# Redesigning a minibinder for CheD

The target is the probable chemoreceptor glutamine deamidase CheD from Trichlorobacter lovleyi.

Target sequence: MSEQDGSPIRKYFLFPGATHVDAEECEITTVLGSCVAVCLWDQRHGGGGMNHFMLPLWNGEGLATPKYGSIAMERLLEQVLAIGARKEHLVAKVFGGANLLSTSSAACPIGERNIELAMTQLEEWRIAVVATDLGGRVGRKIIMNTMTGVVLLGRGKQQNQ

Starting binder: MTEKELKKILGKFLFGVLSEKSDKLSEEELEKFHKAGETPEGFDFIIAVEELLIKSDDFKEVFEKAAKEVLKKLKKRR

Structure prediction before any mutation:
């Protein structure tokens, strides 16, 4: 009788530094400035998740921050596999990494480093990146549906006038 | 959005960051964050907090700076 049984889709807001994965249908929302989100999705069975990494906030000096991003990336893969996904079915979508600094001449663009970390790790894992929206000077909001793998994208107010 | 409402939302956001898991917040609180990015004010607020968190792990400093920046923008939007 019912094609939609009325069960509400669970919704998550993913804070910086967090990871969420789900074997069932869930909408994960996050907002990205210089941070990067990597979405992994199992094309065959559904299910997947998202991370949101920002690099260390501890001292700024000698930021070997790829290891923090590598930790975030490892955690995402581990959690996605733990819910039953198969690595050979996974595809990735990658978002964020904007340069929002007012003084760009002196600072290393953290957004570019986050992008490089994510893309390099996915390449090493041989996980295909099937969509991106990266870099630039505007923030992003994304919403991932973990069952369908669809990611809705909105950009900052300068883009939505 | 009033200053009181802004500071309450900011405090809850920083609590979410500190807990490292969104399941420490109620579903109603999470839904509010889910929708906050749909307004220019909420989107700007979240971005400002994130950029400050990259630079500082002093949550009180982040709270105060983020609140000032968003309040300044709200006043300019009259």
């Amino acid at each position: 009788m019912s094609e939609q049984d009325g069960s509400p889709i669970r919704k998550y807001f993913l804070f910086p530094g967090a990871t969420h994965v789900d074997a069932e249908e869930c909408e994960i929302t996050t907002v990205l400035g210089s941070c990067v989100a990597v979405c992994l999705w199992d094309q065959r069975h559904g299910g997947g998740g998202m991370n949101h990494f920002m690099l260390p906030l501890w001292n700024g000096e000698g930021l070997a921050t790829p290891k923090y991003g590598s930790i975030a990336m490892e955690r995402l893969l581990e959690q996605v596999l733990a819910i039953g996904a198969r690595k050979e079915h996974l595809v990735a979508k990658v978002f964020g990494g904007a340069n929002l600094l007012s003084t760009s001449s002196a600072a290393c663009p953290i957004g570019e480093r986050n992008i490089e970390l994510a893309m390099t790790q996915l390449e090493e894992w041989r996980i295909a990146v099937v969509a991106t929206d990266l870099g630039g000077r505007v923030g992003r909001k994304i919403i991932m549906n973990t069952m369908t793998g669809v990611v809705l994208l909105g950009r900052g107010k300068q883009q939505n006038q | 959005m009033t200053e009181k409402e802004l500071k309450k939302i900011l405090g809850k956001f920083l609590f979410g960051v500190l807990s490292e898991k969104s399941d420490k917040l109620s579903e109603e609180e999470l839904e509010k964050f889910h929708k906050a990015g749909e307004t220019p004010e909420g989107f700007d607020f979240i971005i400002a907090v994130e950029e400050l968190l990259i630079k500082s792990d002093d949550f009180k400093e982040v709270f105060e700076k983020a609140a000032k920046e968003v309040l300044k923008k709200l006043k300019k939007r009259r």

Nothing here is measured in a lab: every structure and every effect is a computed prediction.

## S56V

Binder S56 sits in a loop, with no steady target contact. Does valine damage predicted binding?

Prediction: It does, severely, and the starting design remains the parent. The mutant has no reliable placement on CheD. Contacts don't explain why, though branched valine may suit the loop poorly.

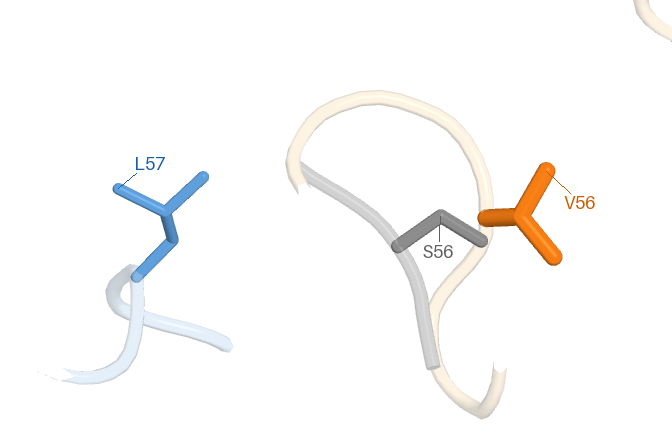
S56V near target L57, with the old side chain gray, the new one orange and target residues blue. The close-ups each come from a single predicted structure, whose polar contacts are dashed; the discussion ignores those that don't recur across predictions.

## I54M

On binder helix 3, I54 grazes target S34, C35 and M54. Does modelled binding drop with methionine?

Prediction: No, it holds about steady, and the parent stays. The methionine rests against target S34, M54 and I110 and makes backbone hydrogen bonds to W58 and G60, without evident benefit.

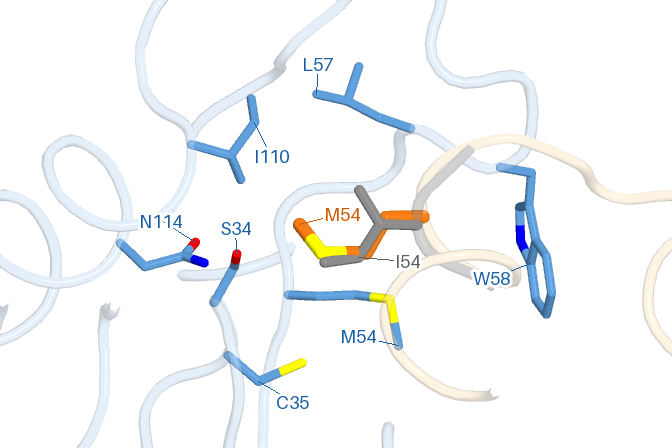
I54M among target residues including S34, C35, M54, W58 and I110.

## F13Y

The binder's F13, on helix 1, lies against the target's F13, F15 and P16. Is tyrosine expected to favor binding or disfavor it?

Prediction: It favors it slightly, and this mutant becomes the parent. The ring keeps its partners, while binder E20 gains a salt bridge to target R75. The benefit may come from small adjustments elsewhere.

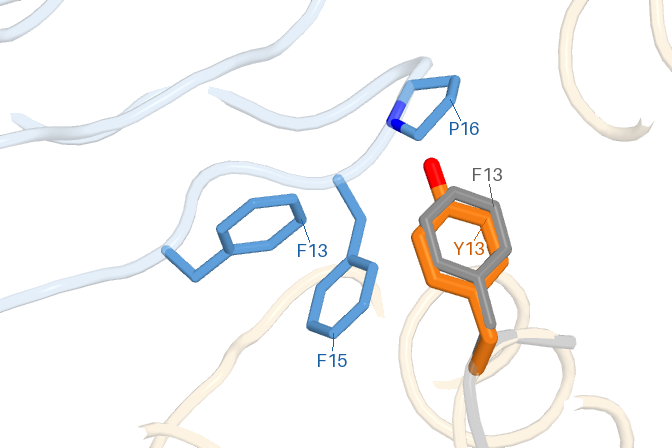
Binder F13Y beside target F13, F15 and P16.

## E20W

Tryptophan replaces binder E20, the loop residue paired with target R75. Does this mutant outperform the parent?

Prediction: No, it underperforms and is dropped. Tryptophan leans on target T65 and P66, which apparently cannot make up for the lost salt bridge and contacts lost elsewhere.

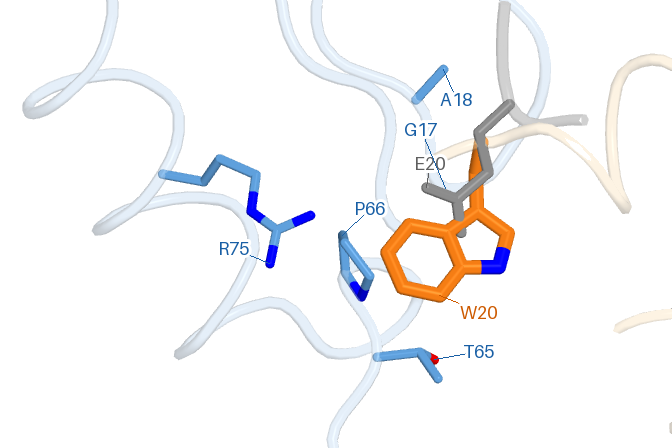
E20W with target G17, A18, T65, P66 and R75.

## S22V+H34G

Binder loop residue S22 touches target Y12 and F15. Binder H34, on helix 2, lies along target K11, Y12 and F13 and hydrogen-bonds to T29 and K141. With valine and glycine in their places: gain, loss, or wash?

Prediction: A large loss, so the parent stays. No dependable complex emerges. Glycine removes a well-connected side chain and may loosen the helix, but either substitution could be responsible.

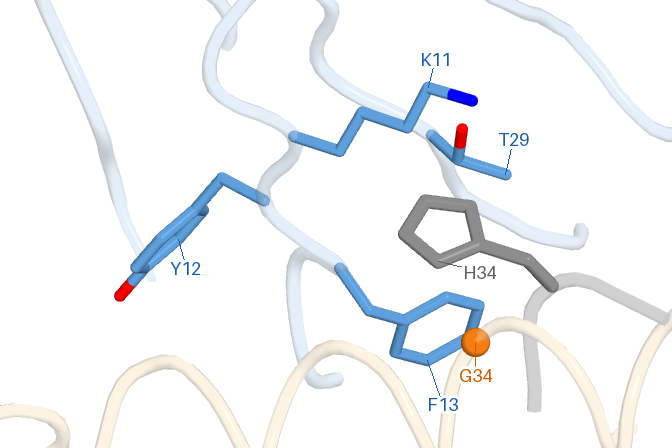
H34G with target K11, Y12, F13 and T29.

## G16M

G16, on binder helix 1, only brushes target F15. Does methionine harm computed binding?

Prediction: It does, and the mutant is set aside. Methionine reaches target F15, but binder E20 loses its salt bridge and binder H34 loses contacts. In this parent, those costs may outweigh the added packing.

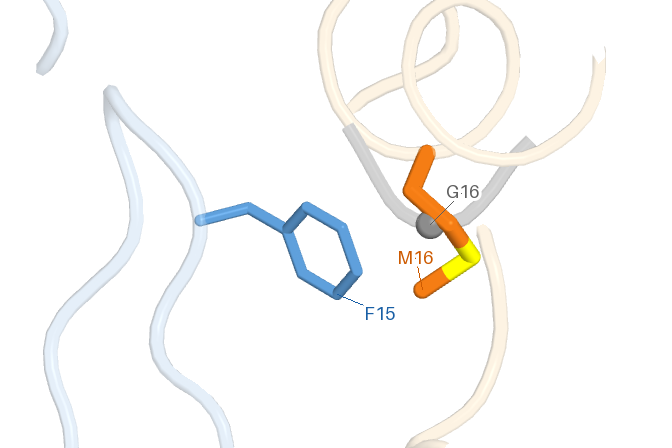
G16M beside target F15.

## K73Q

K73, on binder helix 4, has no lasting contact with CheD. Does predicted binding fall with glutamine?

Prediction: No, it stays about level, and the parent is retained. Glutamine also stays clear of the target, suggesting that this charge matters little.

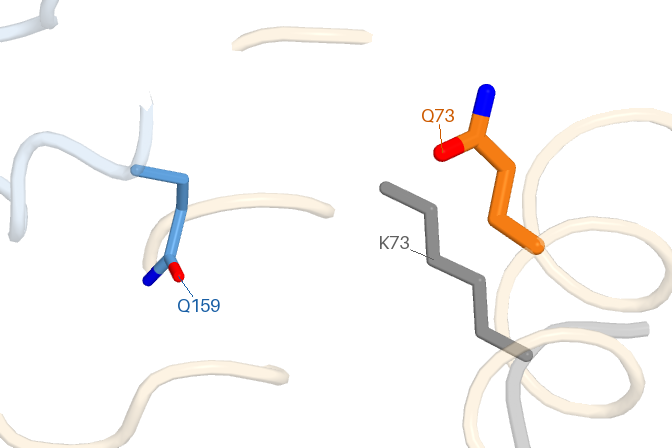
K73Q with target Q159.

## E50W

E50, on binder helix 3, touches target L32 and hydrogen-bonds to H52 and the backbone of G33 and C35. Does tryptophan help or hinder modelled binding?

Prediction: It hinders it and is not kept. The ring meets target F13, F15, P16 and H52, while the binder shifts and its Y13 loses target F13 and F15. The bulky newcomer seems to displace existing packing.

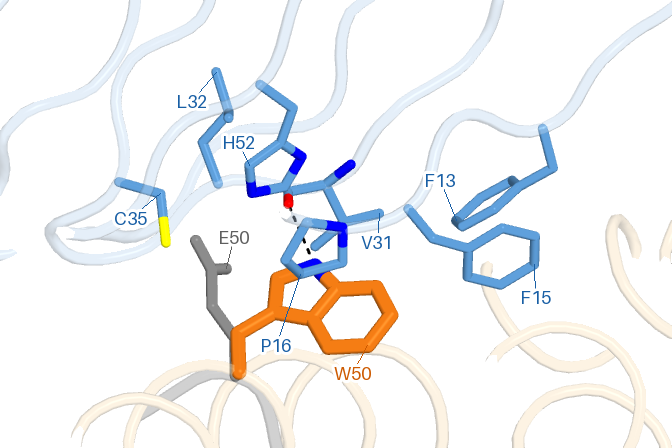
E50W among target F13, F15, P16, V31, L32, C35 and H52.

## V49I+E50N

On binder helix 3, the same hydrogen-bonding E50 becomes asparagine, and V49, which lacks a steady target partner, becomes isoleucine. Does the pair beat the parent?

Prediction: Yes, and both substitutions carry forward. Binder N50 touches target P16 and hydrogen-bonds to the backbone of target V31, while the isoleucine stays off the interface. A smaller, neutral amide may fit better, or isoleucine may help internally; their effects aren't separated.

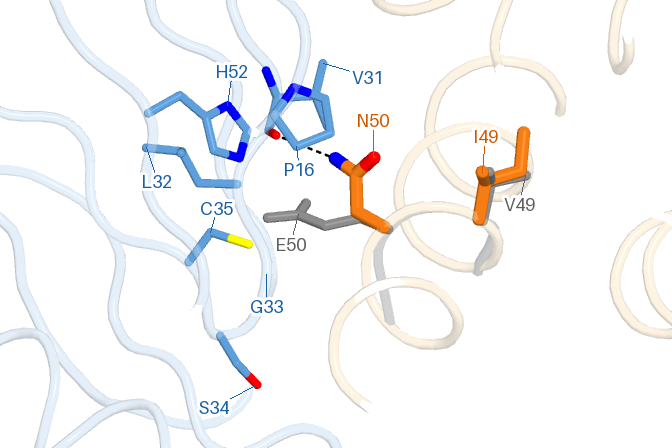
V49I+E50N with target residues including P16, V31 and H52.

## R78N

R78, the binder's last residue, makes no persistent target contact. A quick check on asparagine: gain, loss, or wash?

Prediction: A wash, leaving the parent unchanged. Asparagine finds no partner either, so this tail position probably contributes little.

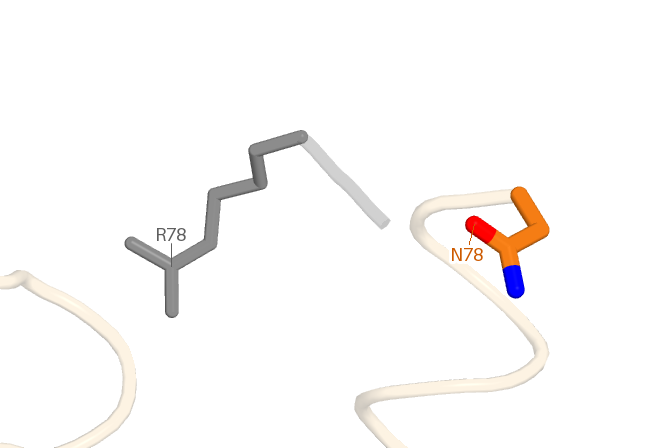
R78N, with the old binder laid onto the new pose and no target residue close enough to draw.

## G16M+F33M+P40E

Binder G16 skims target F15, binder F33 on helix 2 presses against target F13 and F15, and binder P40 on helix 3 has no regular partner. Do two methionines and a glutamate damage expected binding?

Prediction: They don't; it improves, making this the new parent. Binder M16 settles against target F15, the second methionine keeps both aromatic partners, and the glutamate just reaches target K157. G16M alone hurt an earlier parent, so its effect may depend on context, or its companions may outweigh it.

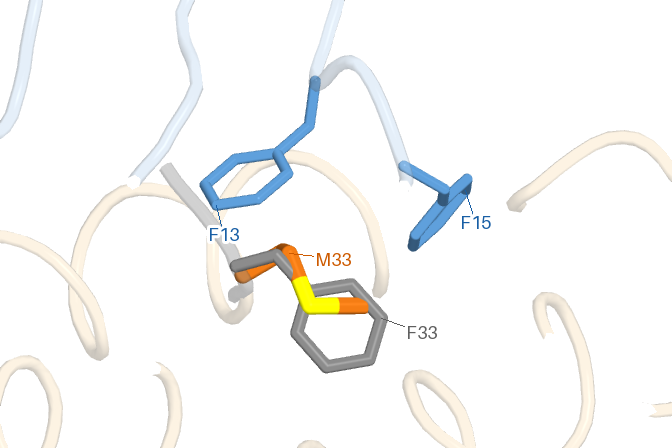
F33M against target F13 and F15.

## E20G

In this parent, binder loop residue E20 only grazes target T65. Does predicted binding drop with glycine?

Prediction: Yes, sharply, so glutamate stays. Glycine has no steady contact, and binder Y13 and M16 lose packing against the target. A more flexible loop may position helix 1 less well.

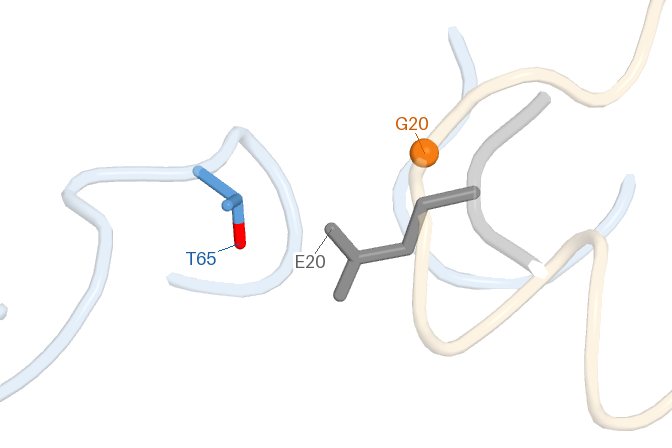
E20G near target T65.

## F43M

F43, on binder helix 3, nestles among target V31, G139, R140, K141 and G156. Does methionine favor or disfavor computed binding?

Prediction: It strongly disfavors it, and phenylalanine is retained. Methionine picks up target R155 but loses V31 and K141. A broad, rigid ring probably fills this site better than a flexible chain.

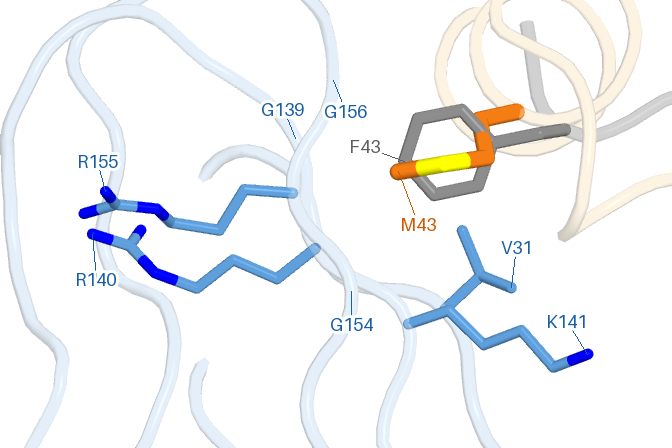
F43M among target residues including V31, G139, R140, K141, R155 and G156.

## V17L+M33F

Binder V17, on helix 1, contacts target F15 and P16, and binder M33 contacts target F13 and F15. Do leucine and a restored phenylalanine outperform the parent?

Prediction: No, they fall far short and are discarded. Phenylalanine keeps both partners, but leucine loses target F15, and binder N50 loses its hydrogen bond. Crowding is plausible, though neither substitution can be blamed alone.

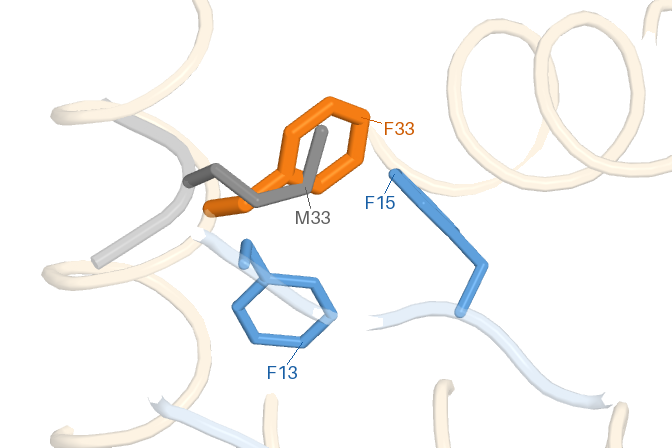
M33F beside target F13 and F15.

## N50Y

Binder N50 hydrogen-bonds from helix 3 to the backbone of target V31. Is tyrosine a gain, a loss, or a wash?

Prediction: A heavy loss, and asparagine stays. The mutant finds no convincing bound arrangement. Together with E50W, this suggests that large aromatic rings fit poorly here.

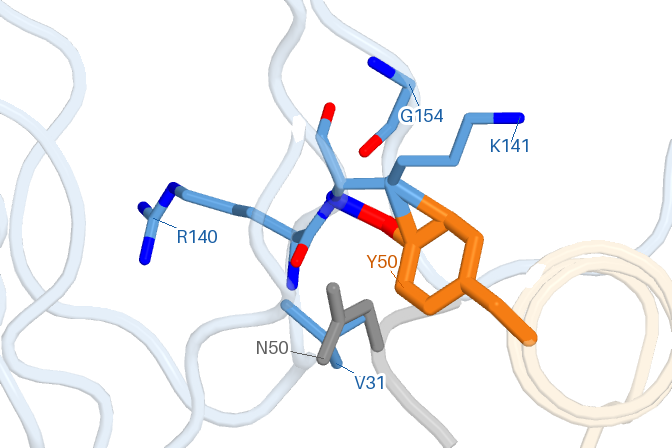
N50Y, with the old binder laid onto the new pose, and target V31, R140, K141 and G154.

## L53I

L53, on binder helix 3, rests on target M54. Does isoleucine damage modelled binding?

Prediction: It does, badly, so the parent stands. Isoleucine keeps target M54 and adds P16, but binder Y13, V17 and H34 each lose packing. Branching nearer the backbone may disturb how the helices sit.

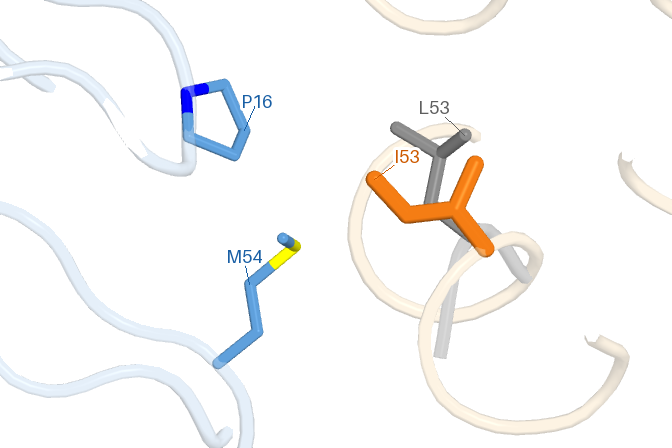
L53I with target P16 and M54.

## G37A

G37, on binder helix 2, makes only glancing contact with target K141. Does predicted binding drop with alanine?

Prediction: No, it climbs, and the substitution is kept. Alanine meets target F13, although binder H34 lets go of target K11. The added methyl probably fills a small gap and may steady the helix.

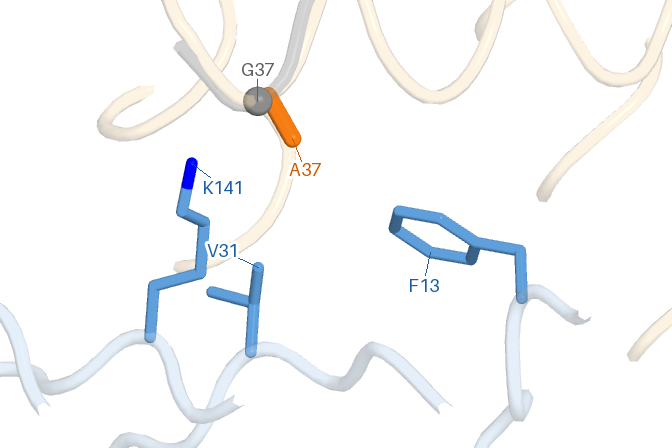
G37A with target F13, V31 and K141.

## What CheD wants from a binder

The best design carries F13Y+G16M+F33M+G37A+P40E+V49I+E50N. Its interface is confidently modelled, and it is predicted to bind far better than the start.

Final binder: MTEKELKKILGKYLFMVLSEKSDKLSEEELEKMHKAAETEEGFDFIIAINELLIKSDDFKEVFEKAAKEVLKKLKKRR

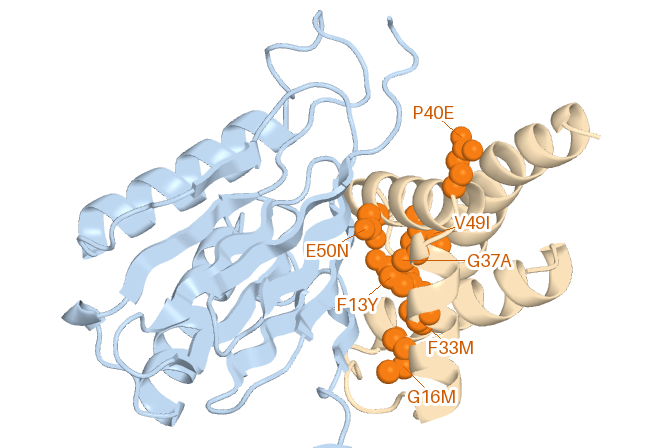
The final complex, with the target pale blue, the binder pale orange and side chains that differ from the start as orange spheres.

The predictions favor a closely fitted, largely hydrophobic cover over target F13, F15 and P16. The binder builds it from aromatic Y13, flexible M16 and M33, and compact V17 and A37, with help from S22, L25 and L30. Binder H34 adds both packing and a hydrogen bond to target T29.

Along binder helix 3, they favor an aromatic ring at 43, between target V31 and the G139 to K141 stretch, and leucine at 53 against target M54. Binder I46 and I47 supply aliphatic packing on target V31. Polar side chains meet the target's backbone: binder N50, which arrives together with I49, bonds to target V31, and binder E51 to target S34.

The predictions argue against large aromatics at binder position 50, methionine at 43, isoleucine at 53 and valine at 56, as well as the pairs S22V+H34G and V17L+M33F. They also prefer glutamate to glycine or tryptophan at binder position 20. Loop residues with little target contact can matter greatly, and a new contact is best judged alongside whatever the rest of the interface gives up.